# Fitting a Minibinder to a Lipocalin-like Protein

The surface our binder covers is a short stretch of strand, its neighbouring loops and the end of a helix on a lipocalin-like domain-containing protein from Siphonobacter. The binder, 78 residues long, meets it with its second and third helices.

Target: MKKSLMLLALSAAFIFGCKKDDDNTNDGGTNNTKAALIKTWQSQSVVAYDVNSVIKQLPIYARGGSANLYDFGSFSVTFKSDGTFQRNDLDGANTTGTWALASDNKTITMTSTSGAVLKYSAESVTDKTATFKYILNVKNPTGIDAQIIDKAKSLGSPVQDGAYLNLVVTPK

Starting binder: SSESSKELIKAILERLEELLPKIAEMRRENVGNEDILKFMSDTMNEIFEEIRPNPEGPKLIVIIIKVFSKILEELESQ

Backbone model:
Amino acid sequence: MKKSLMLLALSAAFIFGCKKDDDNTNDGGTNNTKAALIKTWQSQSVVAYDVNSVIKQLPIYARGGSANLYDFGSFSVTFKSDGTFQRNDLDGANTTGTWALASDNKTITMTSTSGAVLKYSAESVTDKTATFKYILNVKNPTGIDAQIIDKAKSLGSPVQDGAYLNLVVTPK
Amino acid sequence: SSESSKELIKAILERLEELLPKIAEMRRENVGNEDILKFMSDTMNEIFEEIRPNPEGPKLIVIIIKVFSKILEELESQ
Repeated sequence: MKKSLMLLALSAAFIFGCKKDDDNTNDGGTNNTKAALIKTWQSQSVVAYDVNSVIKQLPIYARGGSANLYDFGSFSVTFKSDGTFQRNDLDGANTTGTWALASDNKTITMTSTSGAVLKYSAESVTDKTATFKYILNVKNPTGIDAQIIDKAKSLGSPVQDGAYLNLVVTPK
Repeated sequence: SSESSKELIKAILERLEELLPKIAEMRRENVGNEDILKFMSDTMNEIFEEIRPNPEGPKLIVIIIKVFSKILEELESQ
């Protein structure tokens, strides 16, 4: 079947072209993670961990959920290739500044135009999803930290030092 | 199904009701507070794993957290 062979050859040429482009972009691990980060991320789910000695996990938000403790639907973060970021926080704050990924391919540091520093640990990053770990500032909470701590307290759940959020995010 | 979800909710609520009697039993048996706290955290994780696949499970999160937080408060007040 000469038509079937020509279709297979055409398909192989397209597949080979894609693979060749990947080979030509042989980036180190840092480059691959950094490139995958460069997009606008929105929250898919948020869970607090190590809230206290008994409350080891506290589900807060799932996109499309009907019984979320708090609505993270407006949260987003954009990492740009020019080294700038934009972030819409839970408290409604819009923050801009510069970002960097450390050589460990995990530590994301955002420095706002006012000089405020915020860090995520990128626990996983793909083109389709990421998980950012954020350690709550329990000692002097402001913004998102205060919102989460106040919500947990309203349920009778005190928040201990070392409590953290896992933010599962997807492209917007 | 709705009937399957109602059975899960009922089972979880019954399990929550048995927590205080169980903890009182553990105290009568001289189980230390650290072991009681581990029992509580393990039990909560088990409950969350049971409700995770159920679309009605998120409705239980608030009451689960309130029950465990109340028990923790009682333990720490002693």

Every structure and effect on binding here comes from computation, not experiment. Swaps are always in the binder, and each variant is built from and compared with the incumbent, the best design so far.

## 1. Position 40

Problem: In helix 2, M40 rests on target V54. Would M to I at position 40 likely compromise the binder's hold?

Solution: Yes, severely, by prediction. The variant cannot be placed reliably on the target. Perhaps isoleucine, which branches next to the backbone, fits this helical site poorly.

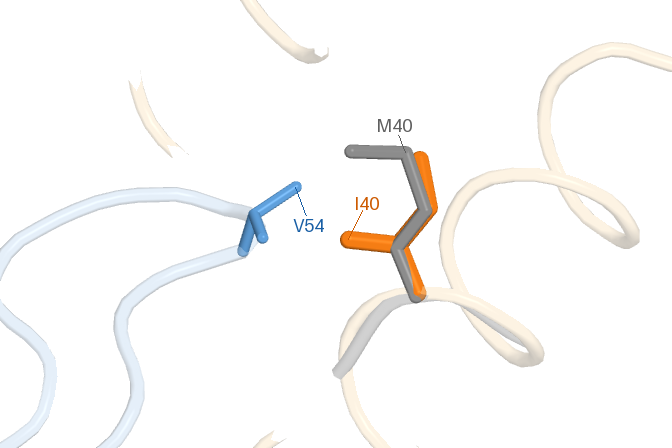
M to I at position 40 beside target V54, overlaid on the earlier pose, with the old side chain gray, the new orange and the target blue. Here and below, any dashes link polar atoms that lie close in one sampled model; only those that persist from model to model count as bonds in the text.

## 2. Positions 44 and 58

Problem: Binder M44 touches target I55, while P58 in helix 3 grazes target A67. Is M to Y at position 44, with P to L at position 58, an improvement?

Solution: Yes, a large predicted one, and this becomes the incumbent. Y44 keeps the I55 contact and hydrogen-bonds to the backbone of target Q57, while binder L58 only grazes A67. Binder E49 also bonds to Q57, and binder I65 leaves I55. Tyrosine's hydroxyl may anchor the strand, and losing proline may steady the helix, but their effects cannot be separated here.

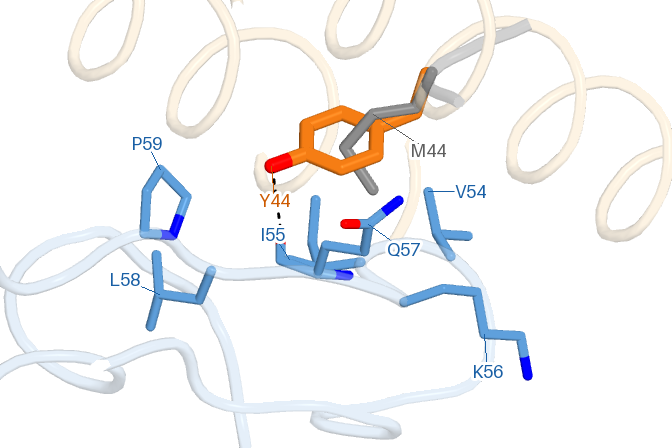
M to Y at position 44, with target V54 through P59.

## 3. Positions 66 and 72

Problem: In helix 3, K66 lies against target L155, and L72 against target V54 and P158. Should we expect K to I at position 66, with L to W at position 72, to leave binding intact?

Solution: No, predicted binding changes greatly for the worse. Those contacts survive and W72 adds target N52, but the binder shifts, possibly to accommodate tryptophan's bulk. Either swap could be responsible.

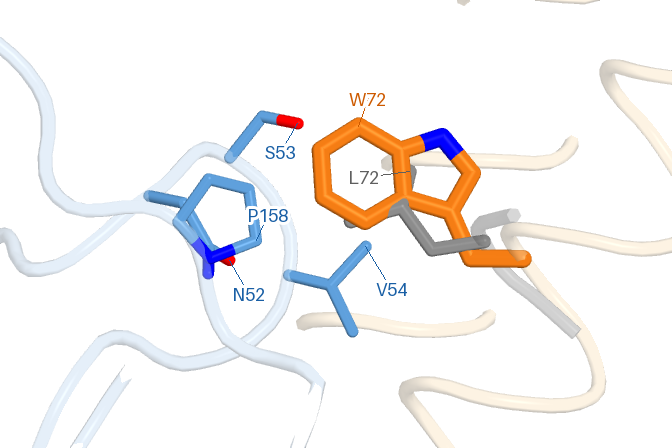
L to W at position 72 in the new pose, with target N52, V54 and P158.

## 4. Position 68

Problem: F68 in helix 3 covers target V54. Is F to V at position 68 predicted to improve on the incumbent?

Solution: No, it is a long step backward. V68 touches target V54 and I55, and binder S41 bonds to the V54 backbone, but binder S69 loses its hydrogen bond to target S157. Valine probably cannot fill the space the ring leaves.

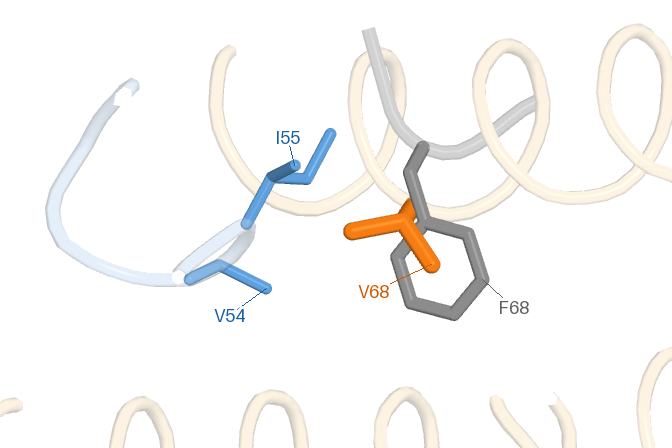
F to V at position 68, with target V54 and I55.

## 5. Positions 40 and 68

Problem: Binder M40 and F68 approach target V54 from different helices. Does M to F at position 40, with F to H at position 68, make a stronger binder?

Solution: No, it is predicted to be far weaker, and no trustworthy arrangement emerges. A rigid ring at 40 might crowd the valine, or polar histidine might suit it poorly.

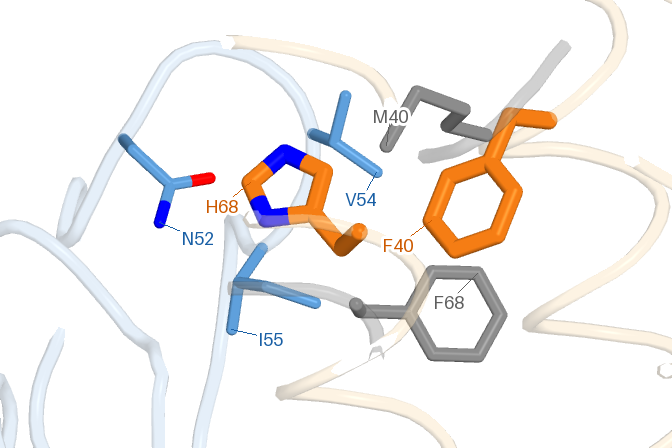
M to F at position 40 and F to H at position 68, with target N52, V54 and I55.

## 6. Positions 49 and 52

Problem: In helix 2, E49 and R52 hydrogen-bond to target Q57. Imagine E to T at position 49 and R to I at position 52. How would affinity compare?

Solution: Predicted affinity is roughly unchanged, so the incumbent stays. T49 makes no lasting contact, I52 brushes target P59, and binder L58 settles onto target A67. The lost bonds may be worth little because water competes for them.

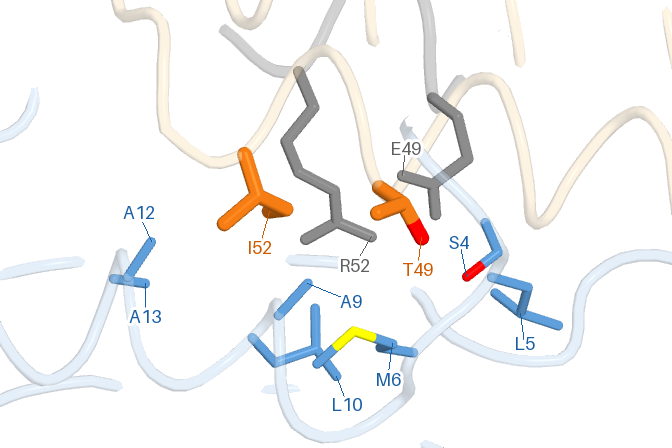
E to T at position 49 and R to I at position 52, with target residues including L5, M6 and L10.

## 7. Positions 41 and 69

Problem: Binder S41 touches target V54, while binder S69 sits against target G156 and bonds to S157. Would S to R at position 41, with S to L at position 69, likely loosen the hold?

Solution: Yes, the predicted loss is large, and the binder's placement becomes uncertain. Either longer side chain may lack room, and leucine cannot replace serine's hydrogen bond.

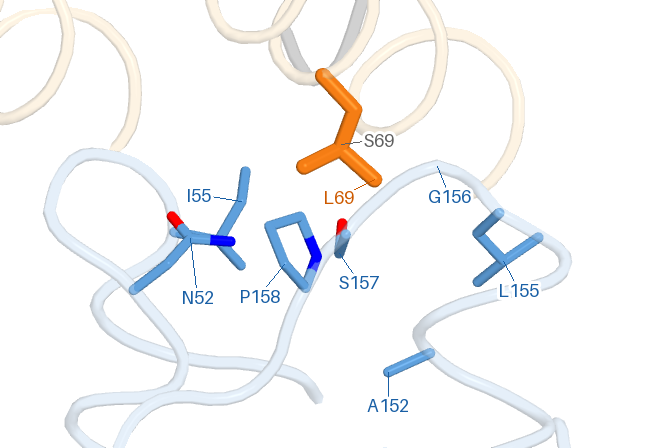
S to L at position 69, overlaid on the earlier pose, with target L155 through P158.

## 8. Positions 65 and 66

Problem: In helix 3, I65 meets target L58 and L155, and K66 also leans on L155. Is I to F at position 65, with K to R at position 66, an improvement?

Solution: No, it is a major predicted setback. F65 additionally reaches target I55 and S157, but R66 only skims target S154 and L155, and binder E49 and S69 lose their hydrogen bonds. The wider contact may come at the expense of neighbouring residues' fit.

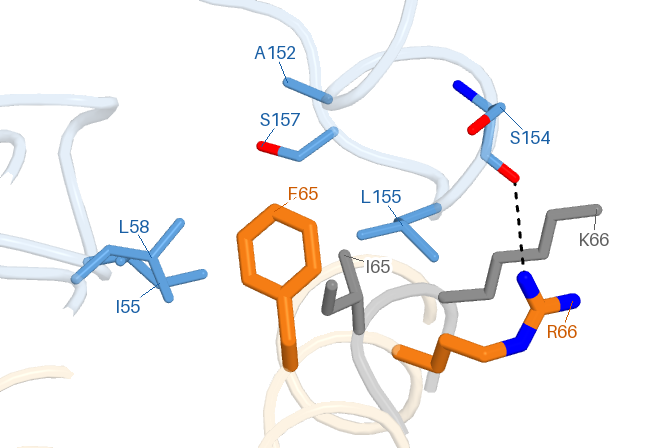
I to F at position 65 and K to R at position 66, with target I55, L58, L155 and S157.

## 9. Position 65

Problem: Take binder I65 again, against target L58 and L155. Should I to F at position 65 alone leave binding intact, or change it?

Solution: Predicted binding worsens, though less sharply. F65 again adds target I55 and S157, so lost contacts do not explain the result; the ring may simply be too bulky. The comparison suggests that arginine at 66 carries an additional cost in variant 8.

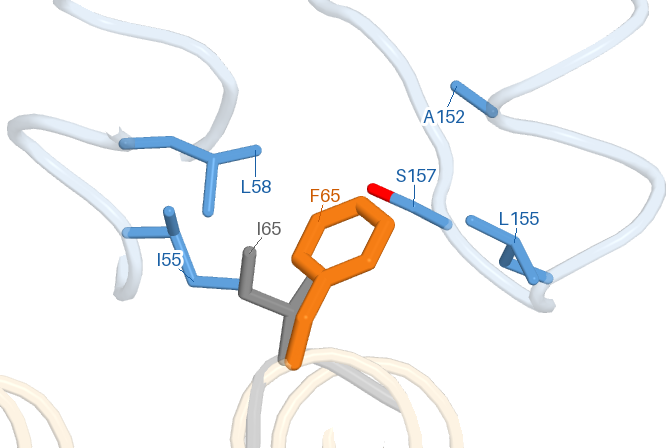
I to F at position 65 in the new pose, with target I55, L58, L155 and S157.

## 10. Position 61

Problem: I61 in helix 3 rests against target P59. Is I to F at position 61 predicted to beat the incumbent?

Solution: No, it is a step backward. F61 still meets P59, and the contacts offer no explanation.

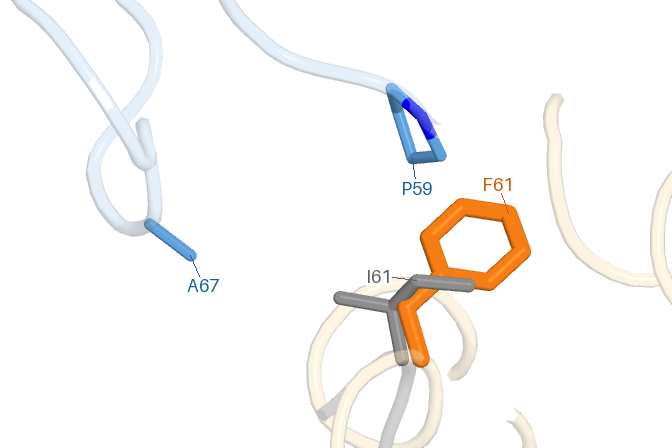
I to F at position 61, with target P59 and A67.

## 11. Position 44

Problem: Binder Y44 touches target I55 and bonds to the Q57 backbone. Does Y to I at position 44 give a stronger binder?

Solution: No, the modelled binding is much weaker. I44 touches target V54 and I55 but has no hydroxyl for Q57. The binder shifts, its M40 and F68 leave V54, and its S69 bond breaks. New backbone bonds from binder S41 and N45 fail to compensate, suggesting that tyrosine helps align the whole interface.

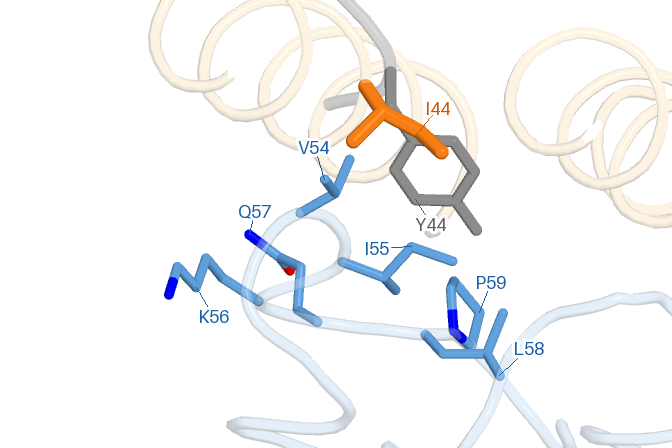
Y to I at position 44, with target V54 through P59.

## 12. Position 48

Problem: F48 in helix 2 lies across target Q57 and P59. Imagine only F to L at position 48. How would affinity compare?

Solution: Predicted affinity is higher, making this the incumbent. L48 keeps the same partners, binder S41 bonds to the target V54 backbone, and binder L58 closes onto target A67. Binder E49 loses its Q57 bond and I61 withdraws from P59. The smaller leucine plausibly lets the helices seat better.

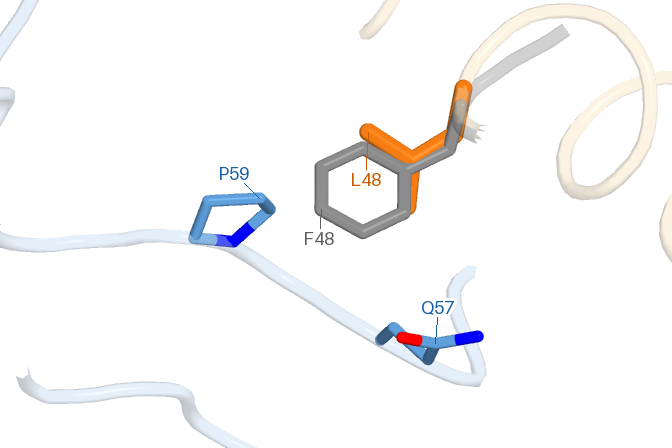
F to L at position 48, with target Q57 and P59.

## 13. Positions 61 and 72

Problem: Binder I61 now grazes target A67 and L69, while binder L72 meets target N52, V54 and P158. Would I to S at position 61, with L to I at position 72, likely compromise the hold?

Solution: Yes, it is expected to weaken greatly. S61 touches target P59, but I72 retains only V54, which binder F68 no longer reaches. Altered branching at 72 or lost hydrophobic bulk at 61 could be the cause.

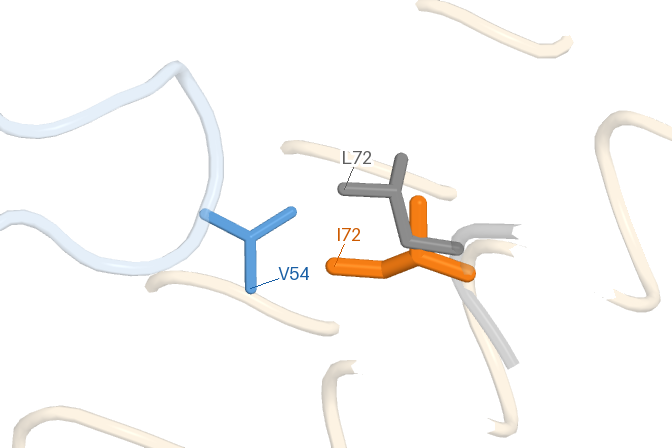
L to I at position 72 in the new pose, with target V54.

## 14. Positions 40 and 78

Problem: Binder M40 contacts target V54, while the terminal Q78 has no regular target partner. Is M to L at position 40, with Q to N at position 78, an improvement?

Solution: No, it is predicted to be on par, and the incumbent stays. L40 keeps V54 and N78 remains free, although binder S41 loses its backbone bond and L72 leaves target P158. Leucine branches farther out than isoleucine, which may explain the contrast with variant 1.

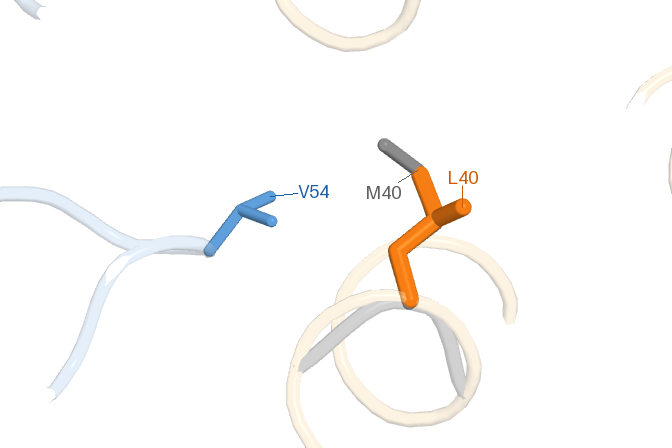
M to L at position 40 in the new pose, with target V54.

## 15. Positions 39 and 65

Problem: F39 in helix 2 has no persistent target contact, while binder I65 meets target L58 and L155. Should F to V at position 39, with I to F at position 65, leave binding intact?

Solution: No, computed binding falls steeply. V39 stays off the target, F65 again adds target I55 and S157, and binder S69 loses its bond. F65 is already unfavourable in variant 9, and shrinking F39 may also unsettle the binder's own fold.

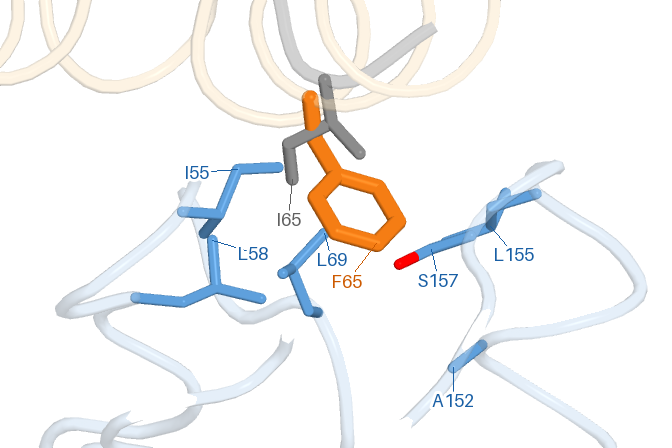
I to F at position 65, with target I55, L58, L155 and S157.

## What this target wants

The best design is variant 12, predicted to bind far better than the start. It carries M to Y at position 44, F to L at position 48 and P to L at position 58.

Final binder: SSESSKELIKAILERLEELLPKIAEMRRENVGNEDILKFMSDTYNEILEEIRPNPEGLKLIVIIIKVFSKILEELESQ

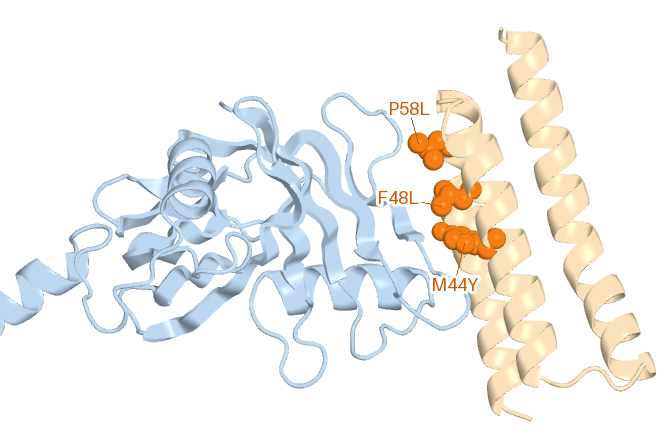
The final complex, with the target pale blue, the binder pale orange and the changed side chains as orange spheres.

Along the target strand, the predictions favor tyrosine at binder position 44, bonding to the Q57 backbone, and leucine over phenylalanine at 48. Around target V54, they favor a hydrophobic enclosure: methionine or leucine at 40, phenylalanine at 68 and probably leucine at 72. Against target L58 and L155, they prefer isoleucine at 65, with lysine beside it at 66.

Evidence from paired swaps suggests keeping small, hydrogen-bonding serines at 41 and 69, whereas the bonds from 49 and 52 appear dispensable. The predictions argue against isoleucine at 40 or 44, valine at 68, and phenylalanine at 61 or 65, even where the new side chain touches more of the target.